Interviewer: The target is a TM2 domain protein from Prevotella, possibly one domain of it: MDAQSIDQLMMLNGNKLPMEALQEVRNMLEGMDAQTARIRFAVMKDPLIALILSIFAGTLGVDRIYVGDIGLGVLKLITCGGFFIWYLYDLFVIMDKAREKNYWLLKTGVDC

The starting design is a 64-residue minibinder: SKFLKKFLRKMKKHIEFVKENFKEMVEFIDLYKNGKISKKEIYKFLLKKAEKGIKAHFEIFLDD

Predicted complex (target, then binder):
Amino acid sequence: MDAQSIDQLMMLNGNKLPMEALQEVRNMLEGMDAQTARIRFAVMKDPLIALILSIFAGTLGVDRIYVGDIGLGVLKLITCGGFFIWYLYDLFVIMDKAREKNYWLLKTGVDC
Amino acid sequence: SKFLKKFLRKMKKHIEFVKENFKEMVEFIDLYKNGKISKKEIYKFLLKKAEKGIKAHFEIFLDD
Repeated sequence: MDAQSIDQLMMLNGNKLPMEALQEVRNMLEGMDAQTARIRFAVMKDPLIALILSIFAGTLGVDRIYVGDIGLGVLKLITCGGFFIWYLYDLFVIMDKAREKNYWLLKTGVDC
Repeated sequence: SKFLKKFLRKMKKHIEFVKENFKEMVEFIDLYKNGKISKKEIYKFLLKKAEKGIKAHFEIFLDD
């Protein structure tokens, strides 16, 4: 991809990625087809929506399922939100977990 | 069994909390996705709802 297209994608979607990974992501996009890159950015999870799900339905593991942690979501459900502690913990970290999953989506292309 | 009955009672209380707040959750997501509410206003409301959620979940955890 050219640098202008990379800058546009990073401007629009940088908040969906870990701040410490932004330079690595930029380097990955240089070797990536523009169509592939735009598709991967289009399917990224929204960290704010993940936080909303944690607040309202976090005990049911819906927040973890949204970010793609299906096994952890099921475990969270069967423990009633991990006996309160896991529910509380995820309120602070679920947005960063969404960003981390978005990074791995971009790096590996989830659908091989 | 005694543990299963207690677990199901607590799970029912958690599901009731979700049901009571479900419409509000959907409305906020809709407003956010359509750009009808600022992120600042959403965060203010969500902090208030997080406090309510933390209190409710803690009380259910302590419930005998």

What is the site like?

Designer: Mostly hydrophobic. The target's helices present L48, I49, I52, I55, F56, L60 and L91, with T59 and Y87 offering polar groups, and its loops add D46, C80, F83 and F84. The binder lays two helices across this surface. All structures and binding effects here are computed, and only experiments could confirm them.

Interviewer: What is your verdict on the binder substitutions K49L/H57Q: a help, a hindrance, or neither?

Designer: Neither, by prediction, so the starting design stays. L49 moves from the target's F56 to I52 and I55. Q57 keeps histidine's hydrogen bond to T59 and its contacts with F84 and Y87, so an amide seems able to fill that role.

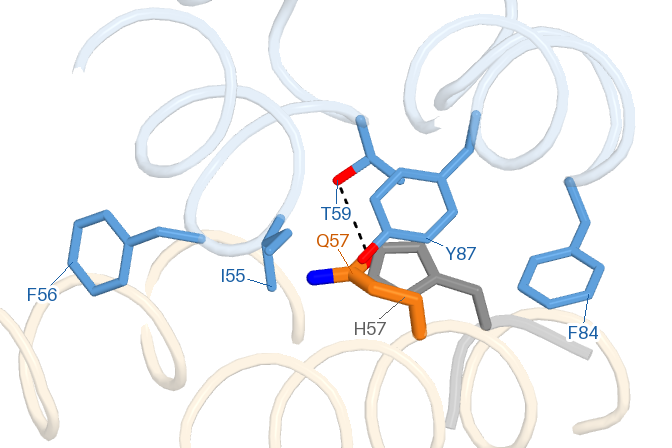
H57Q by the target's I55, F56, T59, F84 and Y87, with the old side chain gray, the new one orange and target residues blue. Dashes in these pictures mark polar contacts in a single prediction; a bond that most other predictions lack is treated as absent in the text.

Interviewer: Does G53A leave affinity intact?

Designer: Predicted affinity actually increases, making this the running best. Glycine only grazes the target's Y87, whereas alanine rests against I55. The methyl probably fills a small gap, and alanine also favors a helix.

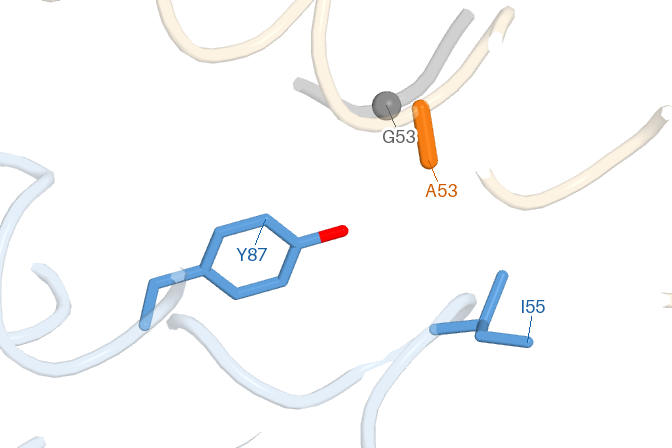
G53A beside the target's I55 and Y87.

Interviewer: Is F17I/Y43N/F61K likely to gain or lose affinity?

Designer: It is predicted to lose a great deal. Position 17 lets go of the target's F56, and 43 of L48, while K61 keeps F84 but loses F83. Three aromatic rings leave a greasy surface together, so none can be blamed alone.

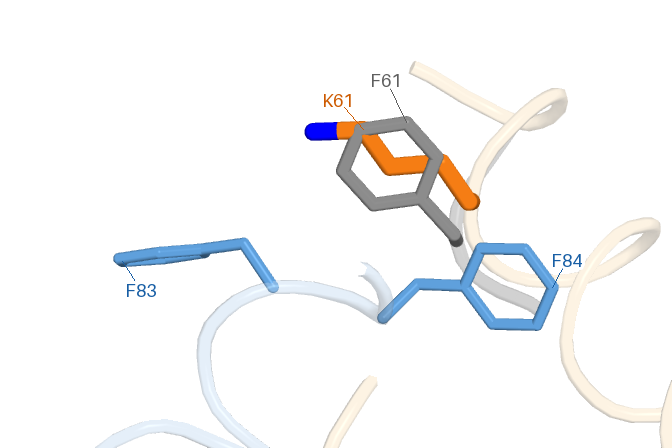
F61K near the target's F83 and F84.

Interviewer: After K49F, does the binder attach better?

Designer: No, about as before in the model, and it is not kept. The ring adds the target's I55 to the existing F56 contact, but the binder's F17 loses F56 and L46 loses I52, perhaps cancelling the gain.

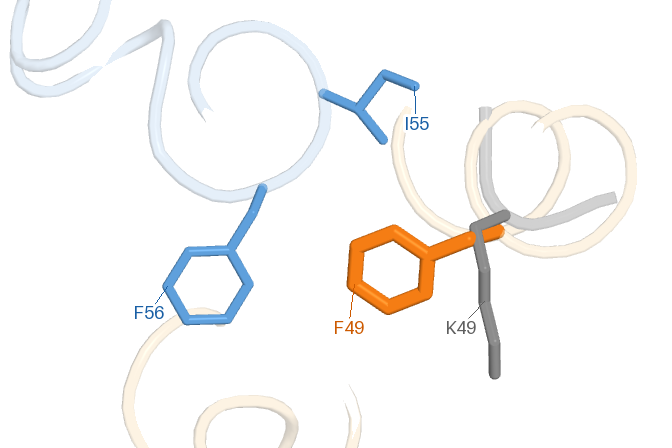
K49F with the target's I55 and F56.

Interviewer: Does I29V/A53I/F58L help or hinder?

Designer: It is a large predicted hindrance. V29 adds the target's I49, I53 adds F56, and L58 still meets F84, but the binder's F17 and K49 come off F56. Crowding at 53 or the missing ring at 58 could be responsible.

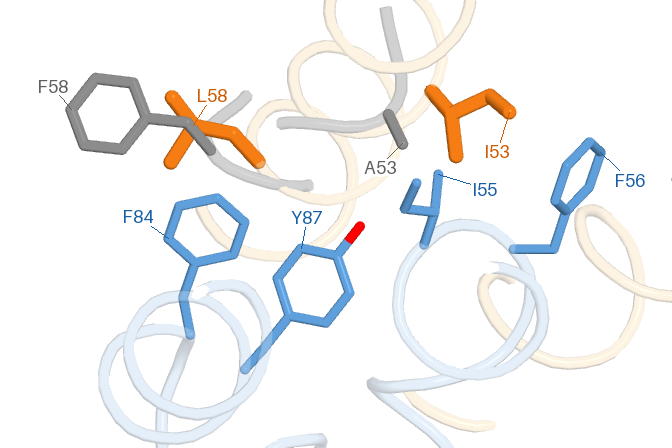
A53I and F58L among the target's I55, F56, F84 and Y87.

Interviewer: Does affinity survive F17W/E24L?

Designer: Yes, computed affinity is about unchanged, so the running best stands. Tryptophan keeps an aromatic face on the target's F56, and L24 meets that ring more fully than glutamate, without evident benefit.

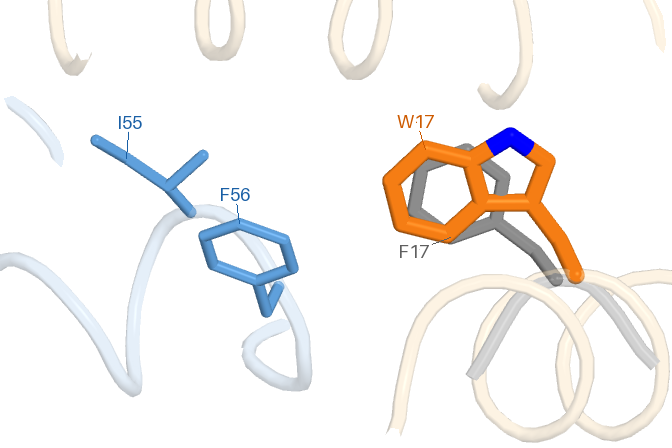
F17W near the target's I55 and F56.

Interviewer: Would you expect a gain or a loss from H14F/I15T/A50E?

Designer: A large loss is predicted, and the model cannot place the binder reliably. In the running best, H14 touches the target's T59 and C80, I15 brushes L60, and A50 meets I55. A charge beside I55 could be costly, but the new contacts are unknown.

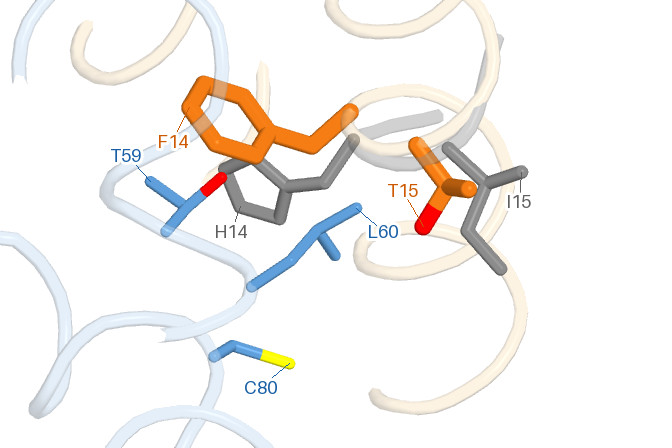
H14F and I15T, laid onto the earlier design's pose, near the target's T59, L60 and C80.

Interviewer: Does M25S/F28L attach better?

Designer: No, it is predicted to attach less well. S25 keeps the target's F56 but loses L53, while L28 still meets I52. Both side chains shrink, probably covering less hydrophobic surface.

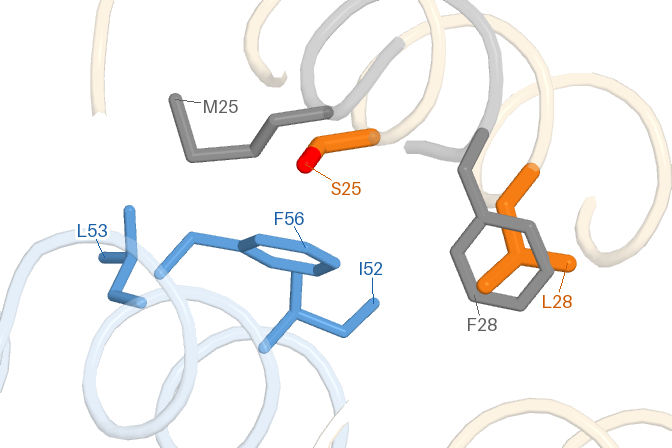
M25S and F28L by the target's I52, L53 and F56.

Interviewer: What is your verdict on K39F?

Designer: A hindrance, the prediction says. Lysine only skims the target's N15, and phenylalanine finds no lasting partner. The contacts don't explain the drop.

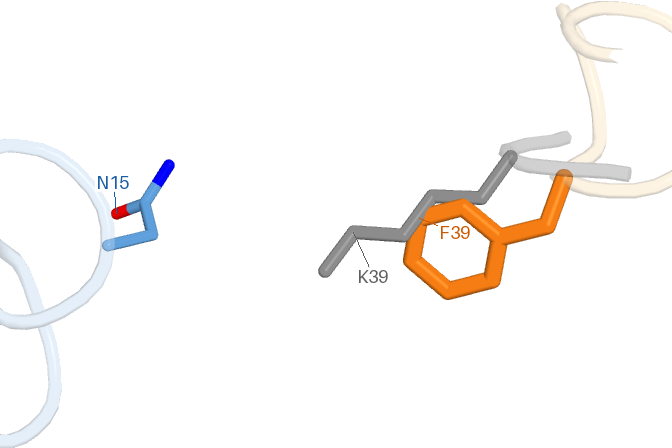
K39F near the target's N15.

Interviewer: Is affinity intact after I29L/F58Y/F61M?

Designer: No, predicted affinity drops sharply. L29 adds the target's I49, Y58 keeps F84, and M61 keeps F83 and F84, though the binder's F17 loses F56. Such similar contacts explain little; the precise fit of the phenylalanines may matter.

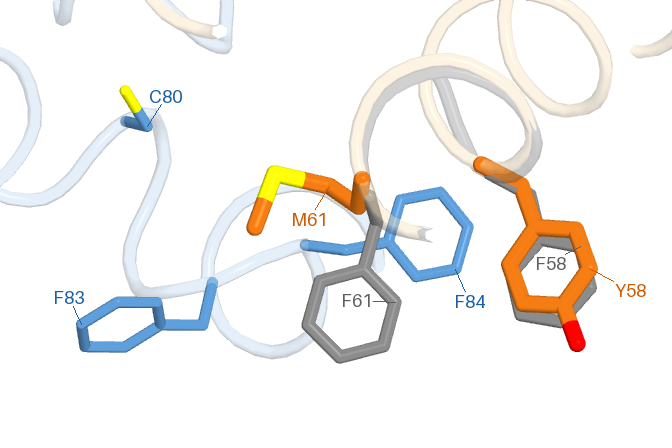
F61M and F58Y by the target's C80, F83 and F84.

Interviewer: Is N21Y/F58V likely to gain or lose?

Designer: Likely to lose heavily, by the model. Y21 still meets the target's F56 and V58 still meets F84, but the binder's F17 loses F56, and I54 loses F84 and L88. Either substitution could be disturbing its neighbors.

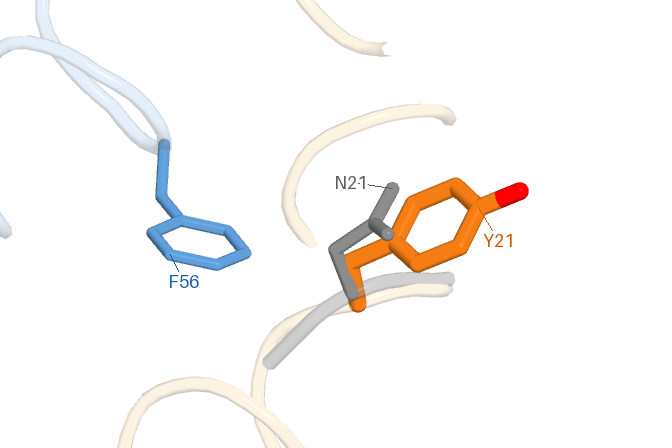
N21Y beside the target's F56.

Interviewer: Does the binder attach better with M11I/F45K/K49F?

Designer: Yes, it is predicted to, and all three enter the running best. I11 trades the target's L77 for L60 and keeps C80, while the binder's H57 gains a hydrogen bond to Y87. F49 stays on F56, and position 45 has no stable contact either way. K49F alone was neutral, which suggests the gain needs at least one of the others.

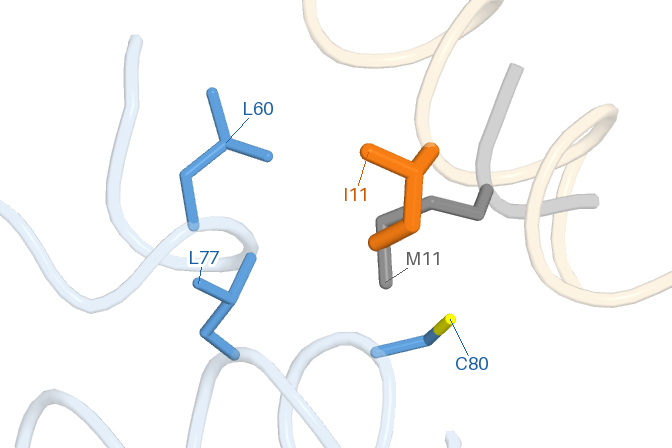
M11I among the target's L60, L77 and C80.

Interviewer: Is F17I/I42K a help or a hindrance?

Designer: A major hindrance in the prediction. I17 again fails to hold the target's F56, and K42 gives up L48. Both losses plausibly uncover hydrophobic surface, and their shares can't be separated.

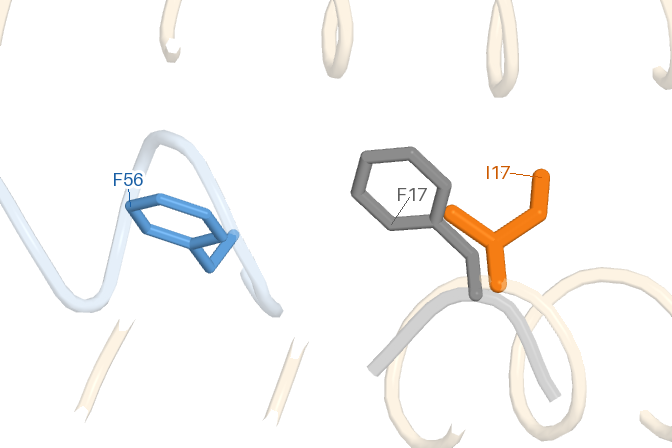
F17I near the target's F56.

Interviewer: Does L46Q preserve affinity?

Designer: No, modelled affinity falls steeply. Leucine sits against the target's L48. With glutamine the binder shifts, and Q46 meets L51, I55 and F92 and hydrogen bonds to the backbone of L91. The binder's F7 loses C80 and I11 loses L60. One hydrogen bond apparently cannot repay putting a polar group in this oily patch.

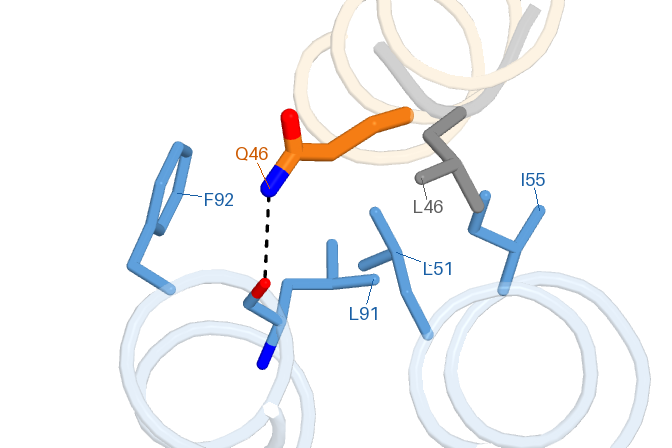
L46Q by the target's L51, I55, L91 and F92, with the old binder laid onto the new pose.

Interviewer: Should K10Y gain or lose affinity?

Designer: It is expected to lose. Lysine hardly reaches the target's C80, while tyrosine leans on it and hydrogen bonds to its backbone. However, the binder's I11 loses C80, I15 loses L60 and F17 loses F56, so the new contact may come at their expense.

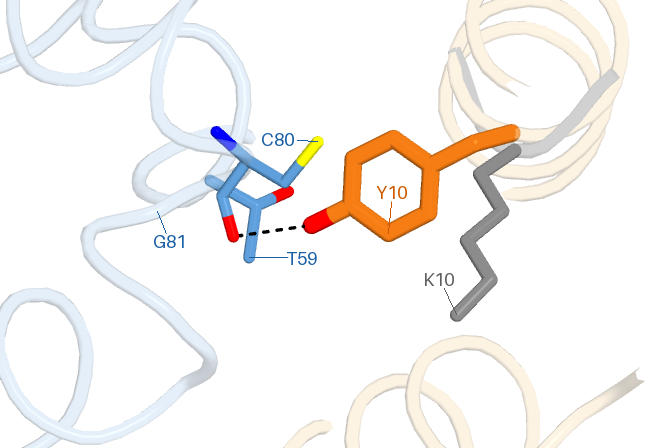
K10Y near the target's T59, C80 and G81.

Interviewer: Does Y32F/F49M attach better?

Designer: No, less well in the model. F32 lacks the hydroxyl that bonds to the target's D46 and also loses I49, while M49 keeps F56. Either change could carry the cost.

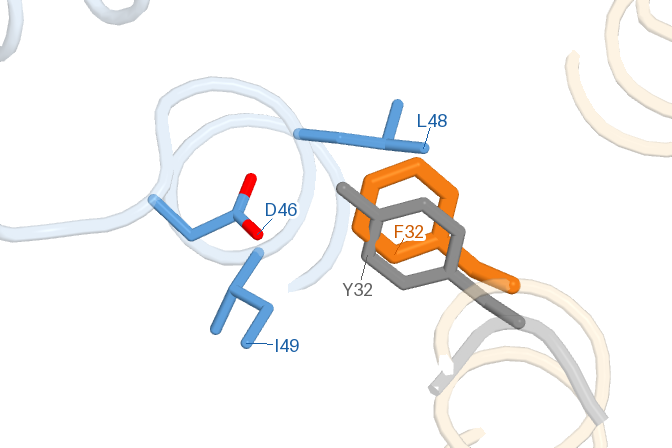
Y32F by the target's D46, L48 and I49.

Interviewer: And your verdict on Y32V/A50L?

Designer: A predicted help, and it becomes the running best. V32 keeps only the target's L48, while the binder's I29 picks up I49. L50 extends from I55 to L91, which may account for the gain, though it isn't tested alone. The hydrogen bond to D46 appears dispensable here.

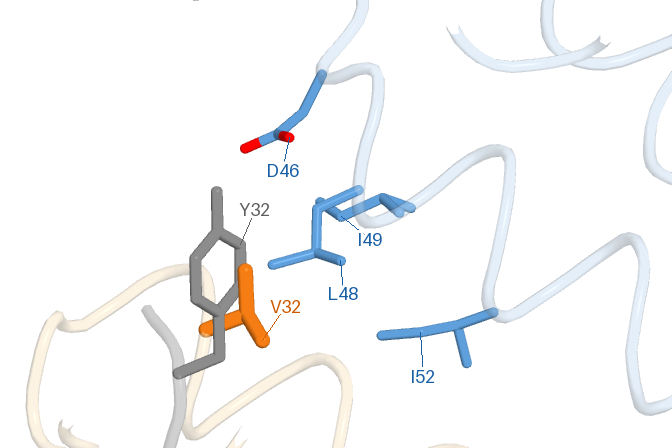
Y32V among the target's D46, L48, I49 and I52.

Interviewer: Does I11A/V18L/F49M leave affinity intact?

Designer: No, computed affinity drops. A11 loses the target's L60 and scarcely reaches C80. L18 adds F56 to its A57 contact, and M49 keeps F56. Lost bulk at 11 is a plausible cause, but F49M also features in the preceding loss.

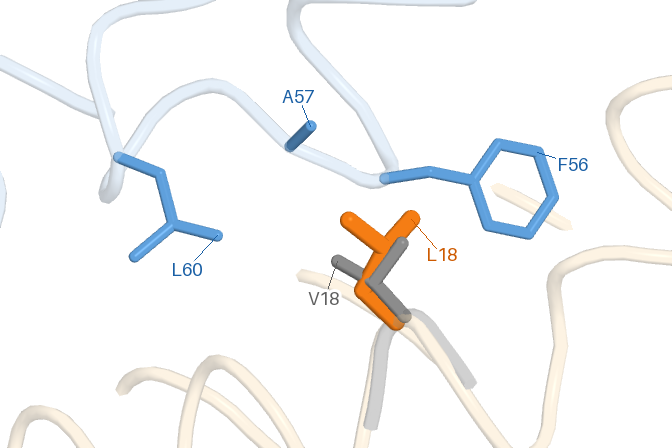
V18L by the target's F56, A57 and L60.

Interviewer: Is A53Y likely to gain or lose?

Designer: It is predicted to lose substantially. Tyrosine reaches the target's F56 as well as I55, but the binder's I11 and H14 lose L60, and F17 loses F56. Together with the alanine and isoleucine trials, this suggests room for a methyl and little more.

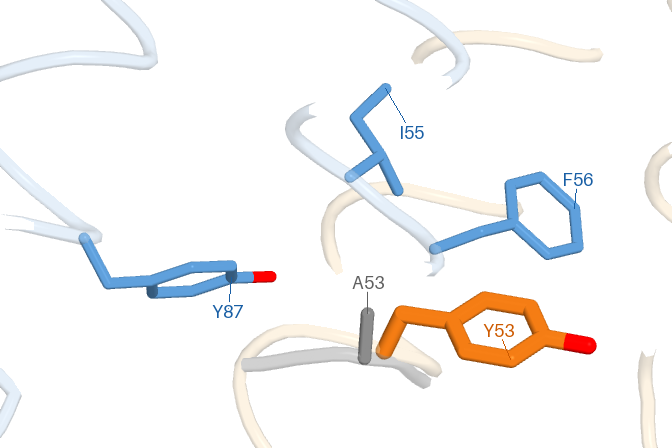
A53Y among the target's I55, F56 and Y87.

Interviewer: Which design comes out best overall?

Designer: The one carrying M11I/Y32V/F45K/K49F/A50L/G53A, with a confidently modelled interface and far better predicted binding than the start: SKFLKKFLRKIKKHIEFVKENFKEMVEFIDLVKNGKISKKEIYKKLLKFLEKAIKAHFEIFLDD

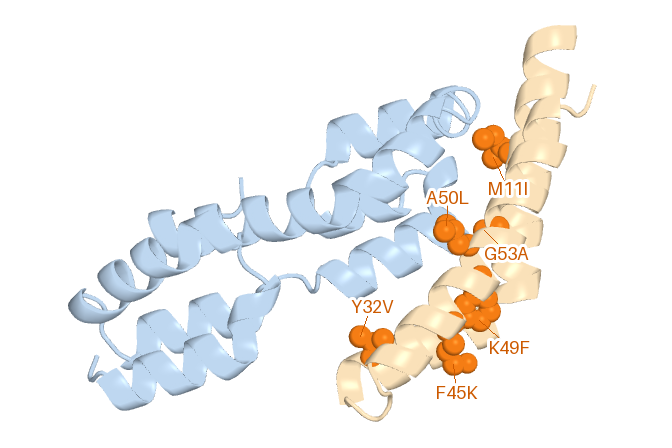
The final complex, with the target pale blue, the binder pale orange and side chains that differ from the start as orange spheres.

Interviewer: What does this target want from a binder?

Designer: The predictions favor closely fitted hydrophobic cover. On the binder's first helix, that means isoleucine at 11 against the target's L60 and C80, an aromatic at 17 against F56, and sizeable nonpolar residues at 25 and 28 over F56 and I52. On the second, they favor aliphatic residues at 42 and 46 by L48, leucine at 50 and isoleucine at 54 toward L91, alanine at 53 against I55, and phenylalanines at 58 and 61 over F84. Histidine at 57, or perhaps glutamine, supplies a polar partner near T59 and Y87.

The clearest things to avoid are bulk at 53, glutamine at 46, and aromatics at 10 or 39, since most other preferences rest on combined substitutions. An extra contact or hydrogen bond is no guarantee of better predicted binding, especially when neighboring residues lose their hold.